Designing a nanobody against a nuclear transport factor 2 family protein

Binding a surface that is partly oily and partly polar poses a problem of matching. Nonpolar groups need close-fitting partners, while any polar group that is buried needs a hydrogen bond to replace those it made with water. The site on this nuclear transport factor 2 family protein, from Streptomycetaceae, is such a surface: strands and loops that mix aromatic rings with hydroxyl groups, charges and exposed backbone. The binder is a nanobody, with three variable loops (CDR1, CDR2 and CDR3) on a conserved framework.

Target sequence: MKTWTEQPAEADVEDTVRRYFEHLRARRIPEAEQLVDHTYTSVRHVLESLWSGSVEADGIVDGEESPFTAGEWERDFSWLDELALADFSWGHTGSHVYVTITYHERVIEVALSFWIKPTDAGWHLSGPATLW

Starting nanobody: QVQLQESGGGLVQAGGSLRLSCKASGITVSRYEMTWYRQAPGKERELVALIAGDGYIETVDSVKGRFTISRDNVQNTVYLEMNNLKPEDTAVYYCNAFRPIRGDDYWGQGTQVTVSS

Predicted starting complex, target first:
């Protein structure tokens, strides 16, 4: 588990979230799980939520075949390459961060929330929660 | 108009229990990240517990096992059950409703919790 000895700077957290997505895109699930503690969720839940948001954003793309209409996102993680981390918004205490995500410049109807959790062993990322 | 109304605070002896309520109007609580914060005199406001729309829950370690956040979607209300209260839990407790995609950020006025030794 990635841990900081003191409360991390926002830039370090944002970089870690970007690396988390890089691991997901490459199907490196154990590596992603080393960056974020999923005790109260799962990588599967995160991916299903992102898939649903992407399908909703893409569902009116006339004349083009959408990779999301196949209904089986688990076969190929390349759909994650079509997503961008658009914006990081920090909570009032600096203890959590919200990530807004786009598909081709459209904000999808789900955001991710990560908590920067203090523990006896140091600080680590927990989550993410999904916000619709 | 959006309104969050906290209730259930008060004076309690150490070891006692309280249940805080945050009743919402003008929003549906299950579409928001609902958070309890607290602020003691002379201290910074701190996150205590949160419940996200998907049911994800986080609780700070200092209250884990003593405080429980929950949500009643029928009553449109979020709760904080506080057990085994300690003097260091003394603070004003605030309810927050946040939805980053829309930029919505709503606060209640707070409810005082005082724990005497």
């Amino acid at each position: 588990m990635k841990t900081w000895t003191e409360q991390p700077a926002e830039a370090d957290v944002e970089d870690t979230v970007r690396r988390y997505f890089e691991h997901l895109r490459a199907r490196r699930i154990p590596e992603a799980e080393q960056l974020v503690d999923h005790t109260y969720t799962s990588v599967r839940h995160v991916l299903e939520s992102l898939w649903s948001g992407s399908v909703e954003a893409d569902g009116i793309v006339d004349g083009e075949e959408s990779p999301f209409t196949a209904g089986e996102w688990e076969r190929d993680f390349s759909w994650l390459d079509e997503l961008a981390l658009a914006d990081f918004s920090w909570g009032h205490t600096g203890s959590h961060v919200y990530v807004t995500i786009t598909y081709h410049e459209r904000v999808i109807e789900v955001a991710l929330s990560f908590w920067i959790k203090p523990t006896d062993a140091g600080w680590h990322l927990s989550g993410p929660a999904t916000l619709w | 108009q959006v309104q969050l109304q906290e209730s259930g605070g008060g004076l309690v002896q150490a070891g006692g229990s309280l249940r805080l309520s945050c009743k919402a109007s003008g929003i549906t609580v299950s579409r928001y990240e609902m958070t309890w914060y607290r602020q003691a005199p002379g201290k910074e406001r701190e996150l205590v517990a949160l419940i996200a729309g998907d049911g994800y829950i986080e609780t700070v370690d200092s209250v884990k096992g003593r405080f429980t956040i929950s949500r009643d979607n029928v009553q449109n209300t979020v709760y904080l059950e506080m057990n085994n209260l300690k003097p260091e839990d003394t603070a004003v407790y605030y309810c927050n409703a946040f939805r980053p995609i829309r930029g919505d950020d709503y606060w209640g006025q707070g409810t005082q919790v005082t724990v005497s030794s």

All structures and binding effects here are computed, and would have to be confirmed by experiment. Residues are numbered sequentially along each chain, not by an antibody scheme. Every change is in the binder, and each variant is made from, and compared with, the best design so far.

1. L50F/I57L, in CDR2, is predicted to be beneficial. Binder Leu50 has no steady target contact, whereas Phe50 rests against target His96 and Trp115. Binder position 57 gives up a faint touch on target Tyr40. An aromatic ring that reaches neighbouring rings is the likelier source of the gain, though the changes are not separated. Both are kept.

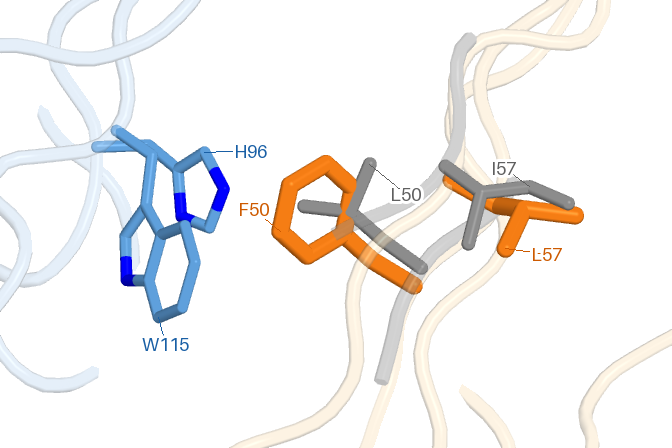
L50F/I57L near target His96 and Trp115, with old side chains gray, new ones orange and target residues blue. Throughout, dashed lines are the polar contacts of just the one model drawn; some don't hold up in repeat predictions, and the text doesn't count them.

2. With E33S/P100K, predicted binding is much weaker. In CDR1, binder Glu33 hydrogen-bonds to target Tyr98 and Ser113, while Pro100 in CDR3 lies against target Tyr98 and Leu131. Serine may be too short for those bonds, and lysine puts a flexible charge in place of a compact ring. The variant has no reliable modelled arrangement, so these explanations are tentative. It is set aside.

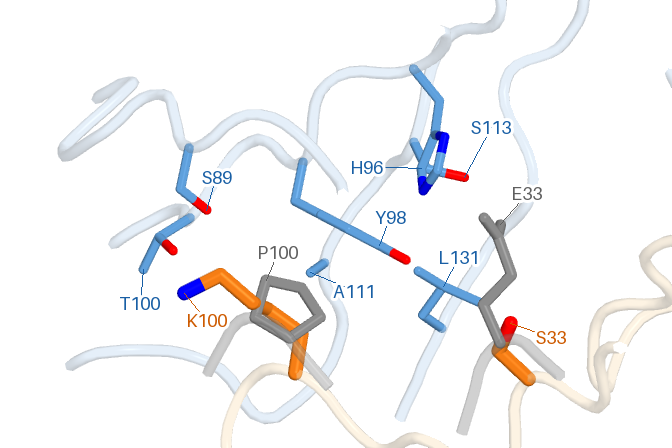
E33S/P100K, with target residues including Tyr98, Ser113 and Leu131.

3. R31A/F50S makes the modelled interaction much weaker and is dropped. Binder Ser50 only grazes target His96 and Trp115, which phenylalanine covered. Binder position 31, in CDR1, makes only marginal contact before and after, although binder Arg99 loses its salt bridge to target Glu109. The missing ring is a plausible cause.

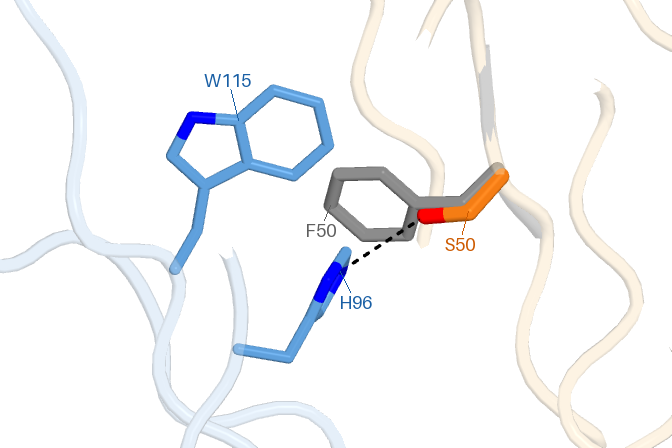
F50S beside target His96 and Trp115.

4. F50L/D104E is predicted to be deleterious. Binder Leu50 still meets target His96 but not Trp115, and binder position 104, in CDR3, has no steady contact as either acid. This suggests that hydrophobicity alone does not replace the broad face of phenylalanine, which stays.

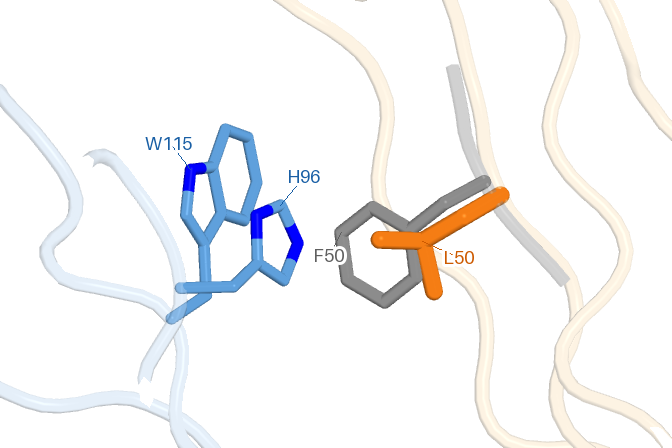
F50L beside target His96 and Trp115.

5. Predicted binding is weaker for F50L/I101P. Here binder Leu50 makes no steady contact. In CDR3, binder Ile101 lies along target Glu109, Val110 and Ala111, whereas proline meets Thr100 instead. Since F50L also appears in the preceding weaker variant, proline's own effect is uncertain. Neither change is kept.

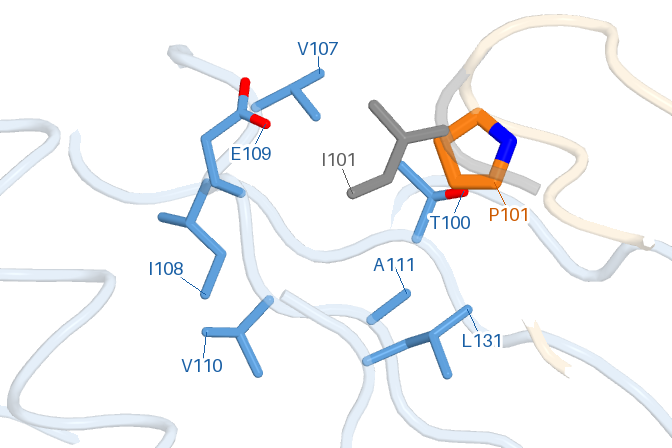
I101P near target Thr100, Glu109, Val110 and Ala111.

6. The modelled interaction gets stronger with F98L/I101D, both in CDR3. Binder Leu98 preserves the packing against target Tyr98, and binder Asp101 sits against target Thr100 and Ala111. Binder Arg31 and Arg99 gain hydrogen bonds to the backbone of target Trp132 and Glu109, respectively, although Arg99 loses its salt bridge and binder Leu47 loses its packing. The loop may settle more favorably, but neither change can be credited alone. This becomes the best design so far.

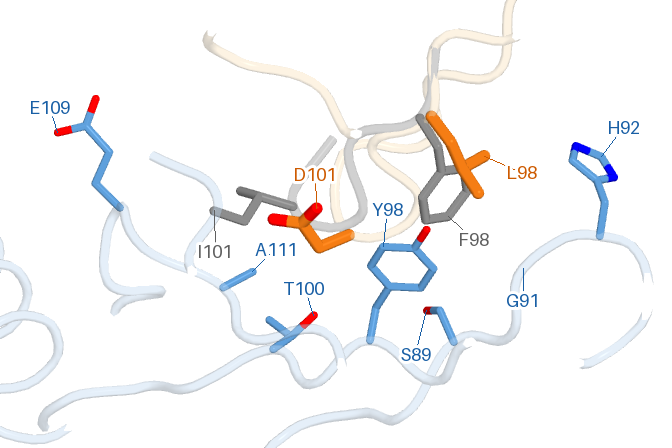
F98L/I101D, with target residues including Tyr98, Thr100 and Ala111.

7. T59D/D105P is predicted to be strongly deleterious and is discarded. Binder position 59, in CDR2, only brushes target Trp115 either way. In CDR3, binder Asp105 hydrogen-bonds to target His92, which proline can only lean against. Binder Arg99 also loses bonds to the backbone of target Glu109 and Leu131, so proline's rigidity may disturb the wider loop.

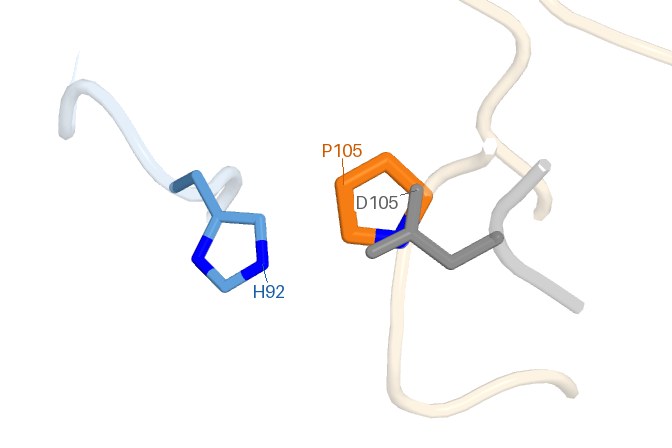
D105P beside target His92.

8. For Y56R/P100S, predicted binding is far weaker. In CDR2, binder Tyr56 spreads over target Tyr40, Ser126, Gly127 and Ala129. Arginine keeps the hydrogen bond to Ser126 but leaves Gly127 and Ala129 uncovered. Binder Ser100 gains bonds to target Ser89 and the Trp90 backbone, while binder Arg31 and Arg99 lose backbone partners. The new bonds apparently cannot repay the losses, and the variant is dropped.

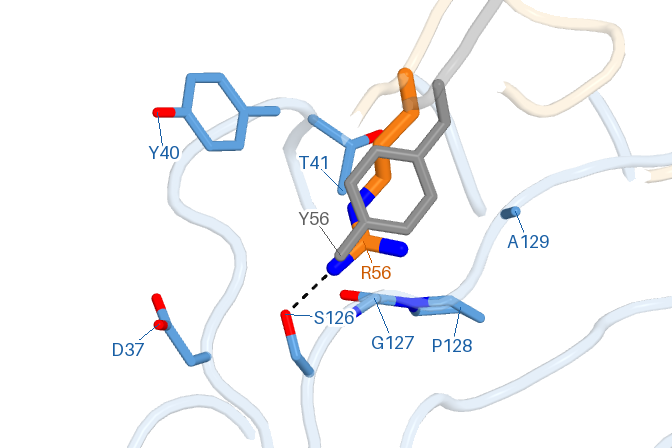
Y56R near target Tyr40, Ser126, Gly127 and Ala129.

9. A52G/R99K leaves the modelled interaction much weaker. In CDR3, binder Arg99 bonds to the backbone of target Glu109, Leu131 and Trp132 and packs against the last two. Lysine retains only the Trp132 bond, probably because it has the charge but not arginine's broad, flat hydrogen-bonding group. Binder Gly52 loses a light touch on target Ala129 and Leu131 and may loosen CDR2. Neither change is carried forward.

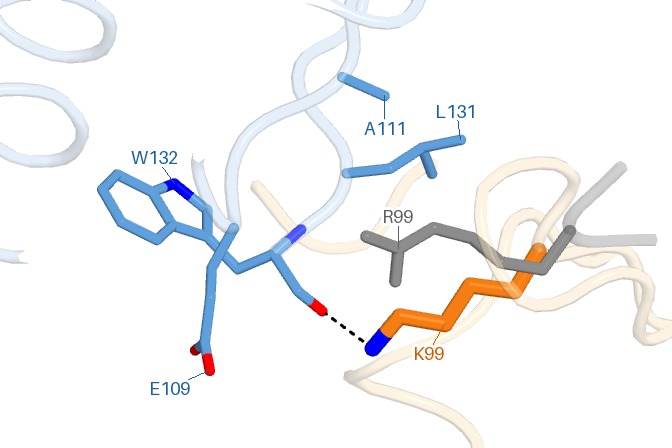
R99K near target Glu109, Leu131 and Trp132.

10. G53F/D105N is predicted to be highly deleterious. In CDR2, binder Phe53 makes new contacts with target Tyr98, Ser113, Ala129 and Leu131, but its neighbour Asp54 loses a backbone-to-backbone bond with target Thr130. Binder Asn105 also fails to hold target His92. The added bulk may displace existing contacts, and the lost charge may matter too. The variant is set aside.

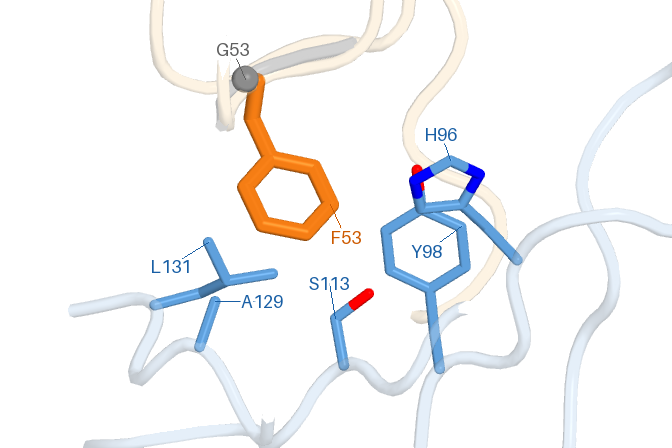
G53F near target Tyr98, Ser113, Ala129 and Leu131, with the old binder laid onto the new pose.

11. Predicted binding falls sharply with G53A/E58M, both in CDR2. Binder Ala53 only skims target Leu131, and Met58 loses the contacts that glutamate made with target Tyr40 and Trp115. The whole binder shifts, breaking the bond from its Glu33 to target Ser113. Either crowding at position 53 or loss of the glutamate could be responsible, and neither change is kept.

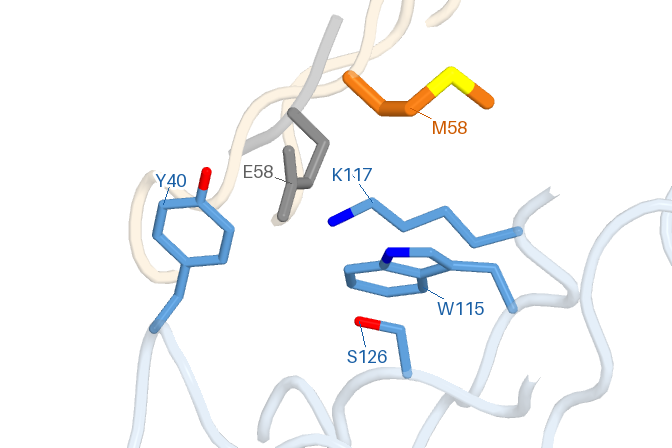
E58M near target Tyr40, Trp115, Lys117 and Ser126.

12. With R31L/F50W, the modelled interaction gets far weaker. By now binder Arg31 forms a salt bridge with target Glu109 and bonds to the Trp132 backbone, and a leucine side chain can do neither. Binder Trp50 meets target Trp115 but misses His96, so a larger ring does not ensure better coverage. The best design so far stands.

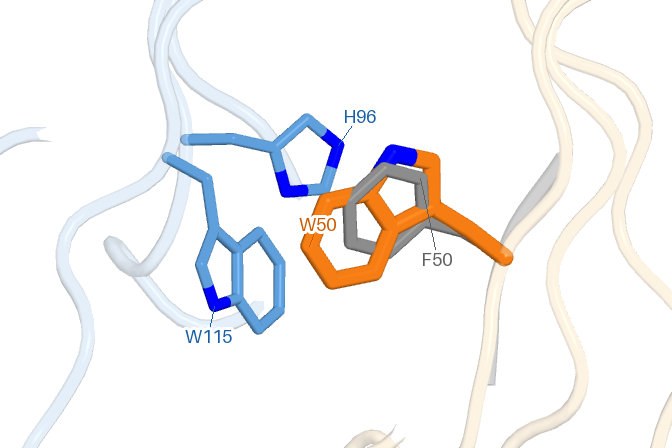
F50W beside target His96 and Trp115.

13. F50L/L98D is predicted to be deleterious and is dropped. Binder Asp98 leaves target Tyr98 and hydrogen-bonds to His92, trading away a nonpolar contact. Binder Leu50 reaches both target His96 and Trp115 this time, so lost partners there cannot explain the result, although leucine may fit them less closely. Binder Asp54 also loses contacts with target Ala129 and Thr130.

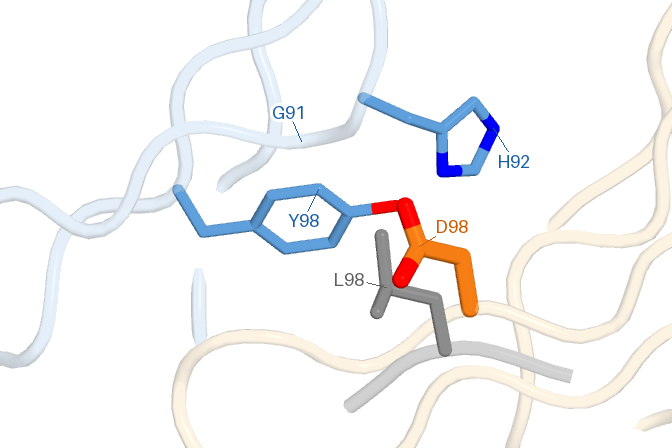
L98D near target His92 and Tyr98.

14. D54E/D101H gives stronger predicted binding. Binder His101 keeps target Thr100 and Ala111, extends to Val107, Val110, Leu131 and Trp132, and hydrogen-bonds to the Glu109 backbone. A polar ring seems well suited to this nonpolar patch edged by backbone. Binder Glu54 bonds to target His45 in place of Thr130, and binder Arg99 gives up some backbone bonds. The histidine's wider fit may explain the gain, but it is not tested alone. Both changes are carried forward.

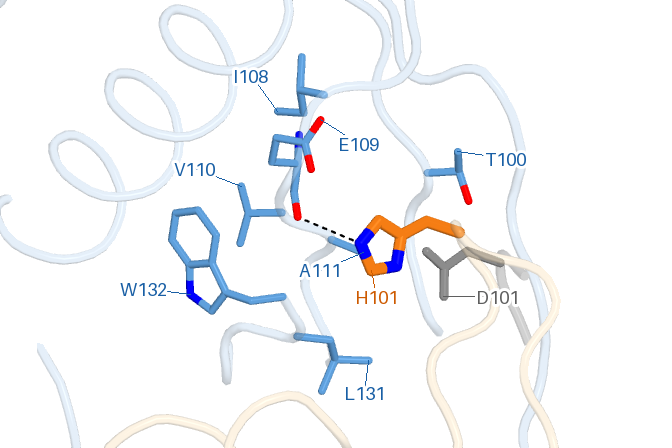
D101H among target Thr100, Glu109, Val110, Ala111, Leu131 and Trp132.

15. The modelled interaction is much weaker with E33L/Y56L. Binder Leu33 lies against target His96 and Tyr98 but cannot make glutamate's hydrogen bonds to Tyr98 and Ser113. Binder Leu56 retains target Tyr40 and Ala129 while losing Gly127 and the bonds to Ser126. Both changes probably leave polar groups without partners, and they are discarded.

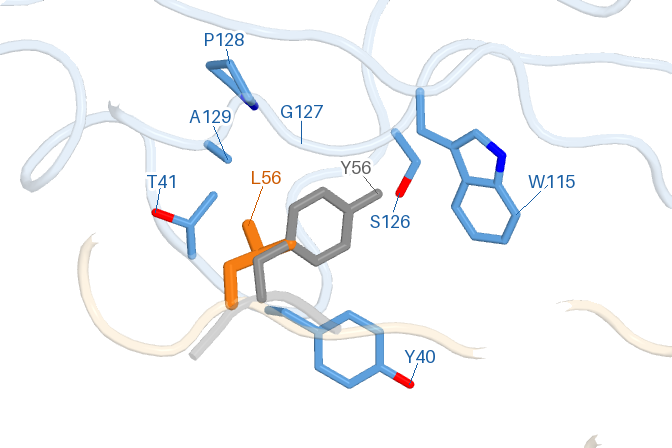
Y56L near target Tyr40, Ser126, Gly127 and Ala129.

16. F50T/D105L is predicted to be strongly deleterious and is not kept. Binder Thr50 touches target Trp115 but not His96, and binder Leu105 loses the hydrogen bond to target His92. Framework Tyr37 of the binder also comes away from target His92 and Thr93, suggesting that this edge of the interface loosens.

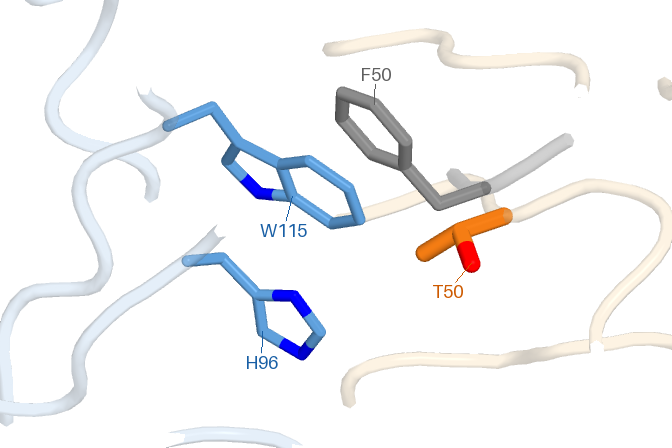
F50T beside target His96 and Trp115.

The best design overall is variant 14, which carries L50F/D54E/I57L/F98L/I101H relative to the start. Its predicted binding is much stronger than that of the starting nanobody, and its interface is modelled with confidence.

Final nanobody: QVQLQESGGGLVQAGGSLRLSCKASGITVSRYEMTWYRQAPGKERELVAFIAGEGYLETVDSVKGRFTISRDNVQNTVYLEMNNLKPEDTAVYYCNALRPHRGDDYWGQGTQVTVSS

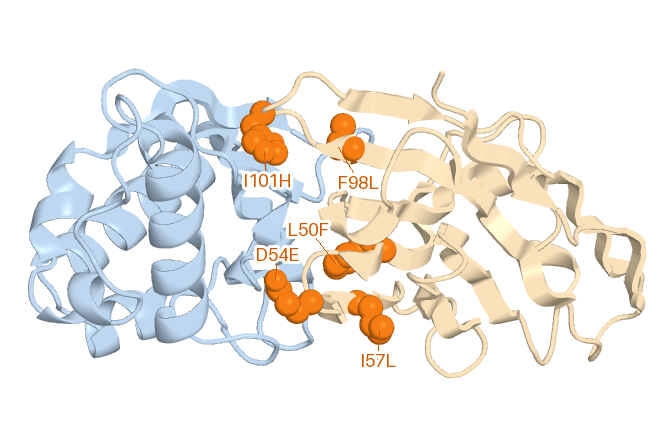
The final complex, with the target pale blue, the binder pale orange and side chains that differ from the start as orange spheres.

Because the changes come in pairs, the preferences at single positions are inferences. The predictions favor rings fitted to particular patches: binder Phe50 across target His96 and Trp115, Tyr56 between target Tyr40 and the stretch from Ser126 to Ala129, and His101 near target Ala111, Leu131 and Trp132. Nonpolar Leu98 and Pro100 of the binder cover target Tyr98, while its framework Tyr37 and Trp107 rest on target His92.

Around this packing, the predictions favor specific polar partners. Binder Glu33 serves target Tyr98 and Ser113, Glu54 serves target His45, Glu58 serves target Tyr40, and Asp105 serves target His92. Binder Arg31, Arg99 and Arg102 gather at the target's terminal Trp132, with Arg102 also forming a salt bridge to target Glu109.

The changes to avoid, by these predictions, are replacing binder Phe50 with a smaller side chain or tryptophan, adding bulk at Gly53, substituting lysine for Arg99, and removing Tyr56 or the acids at 33, 58 and 105. Extra contacts seem to help only when the arrangement that supports the rest of the interface survives.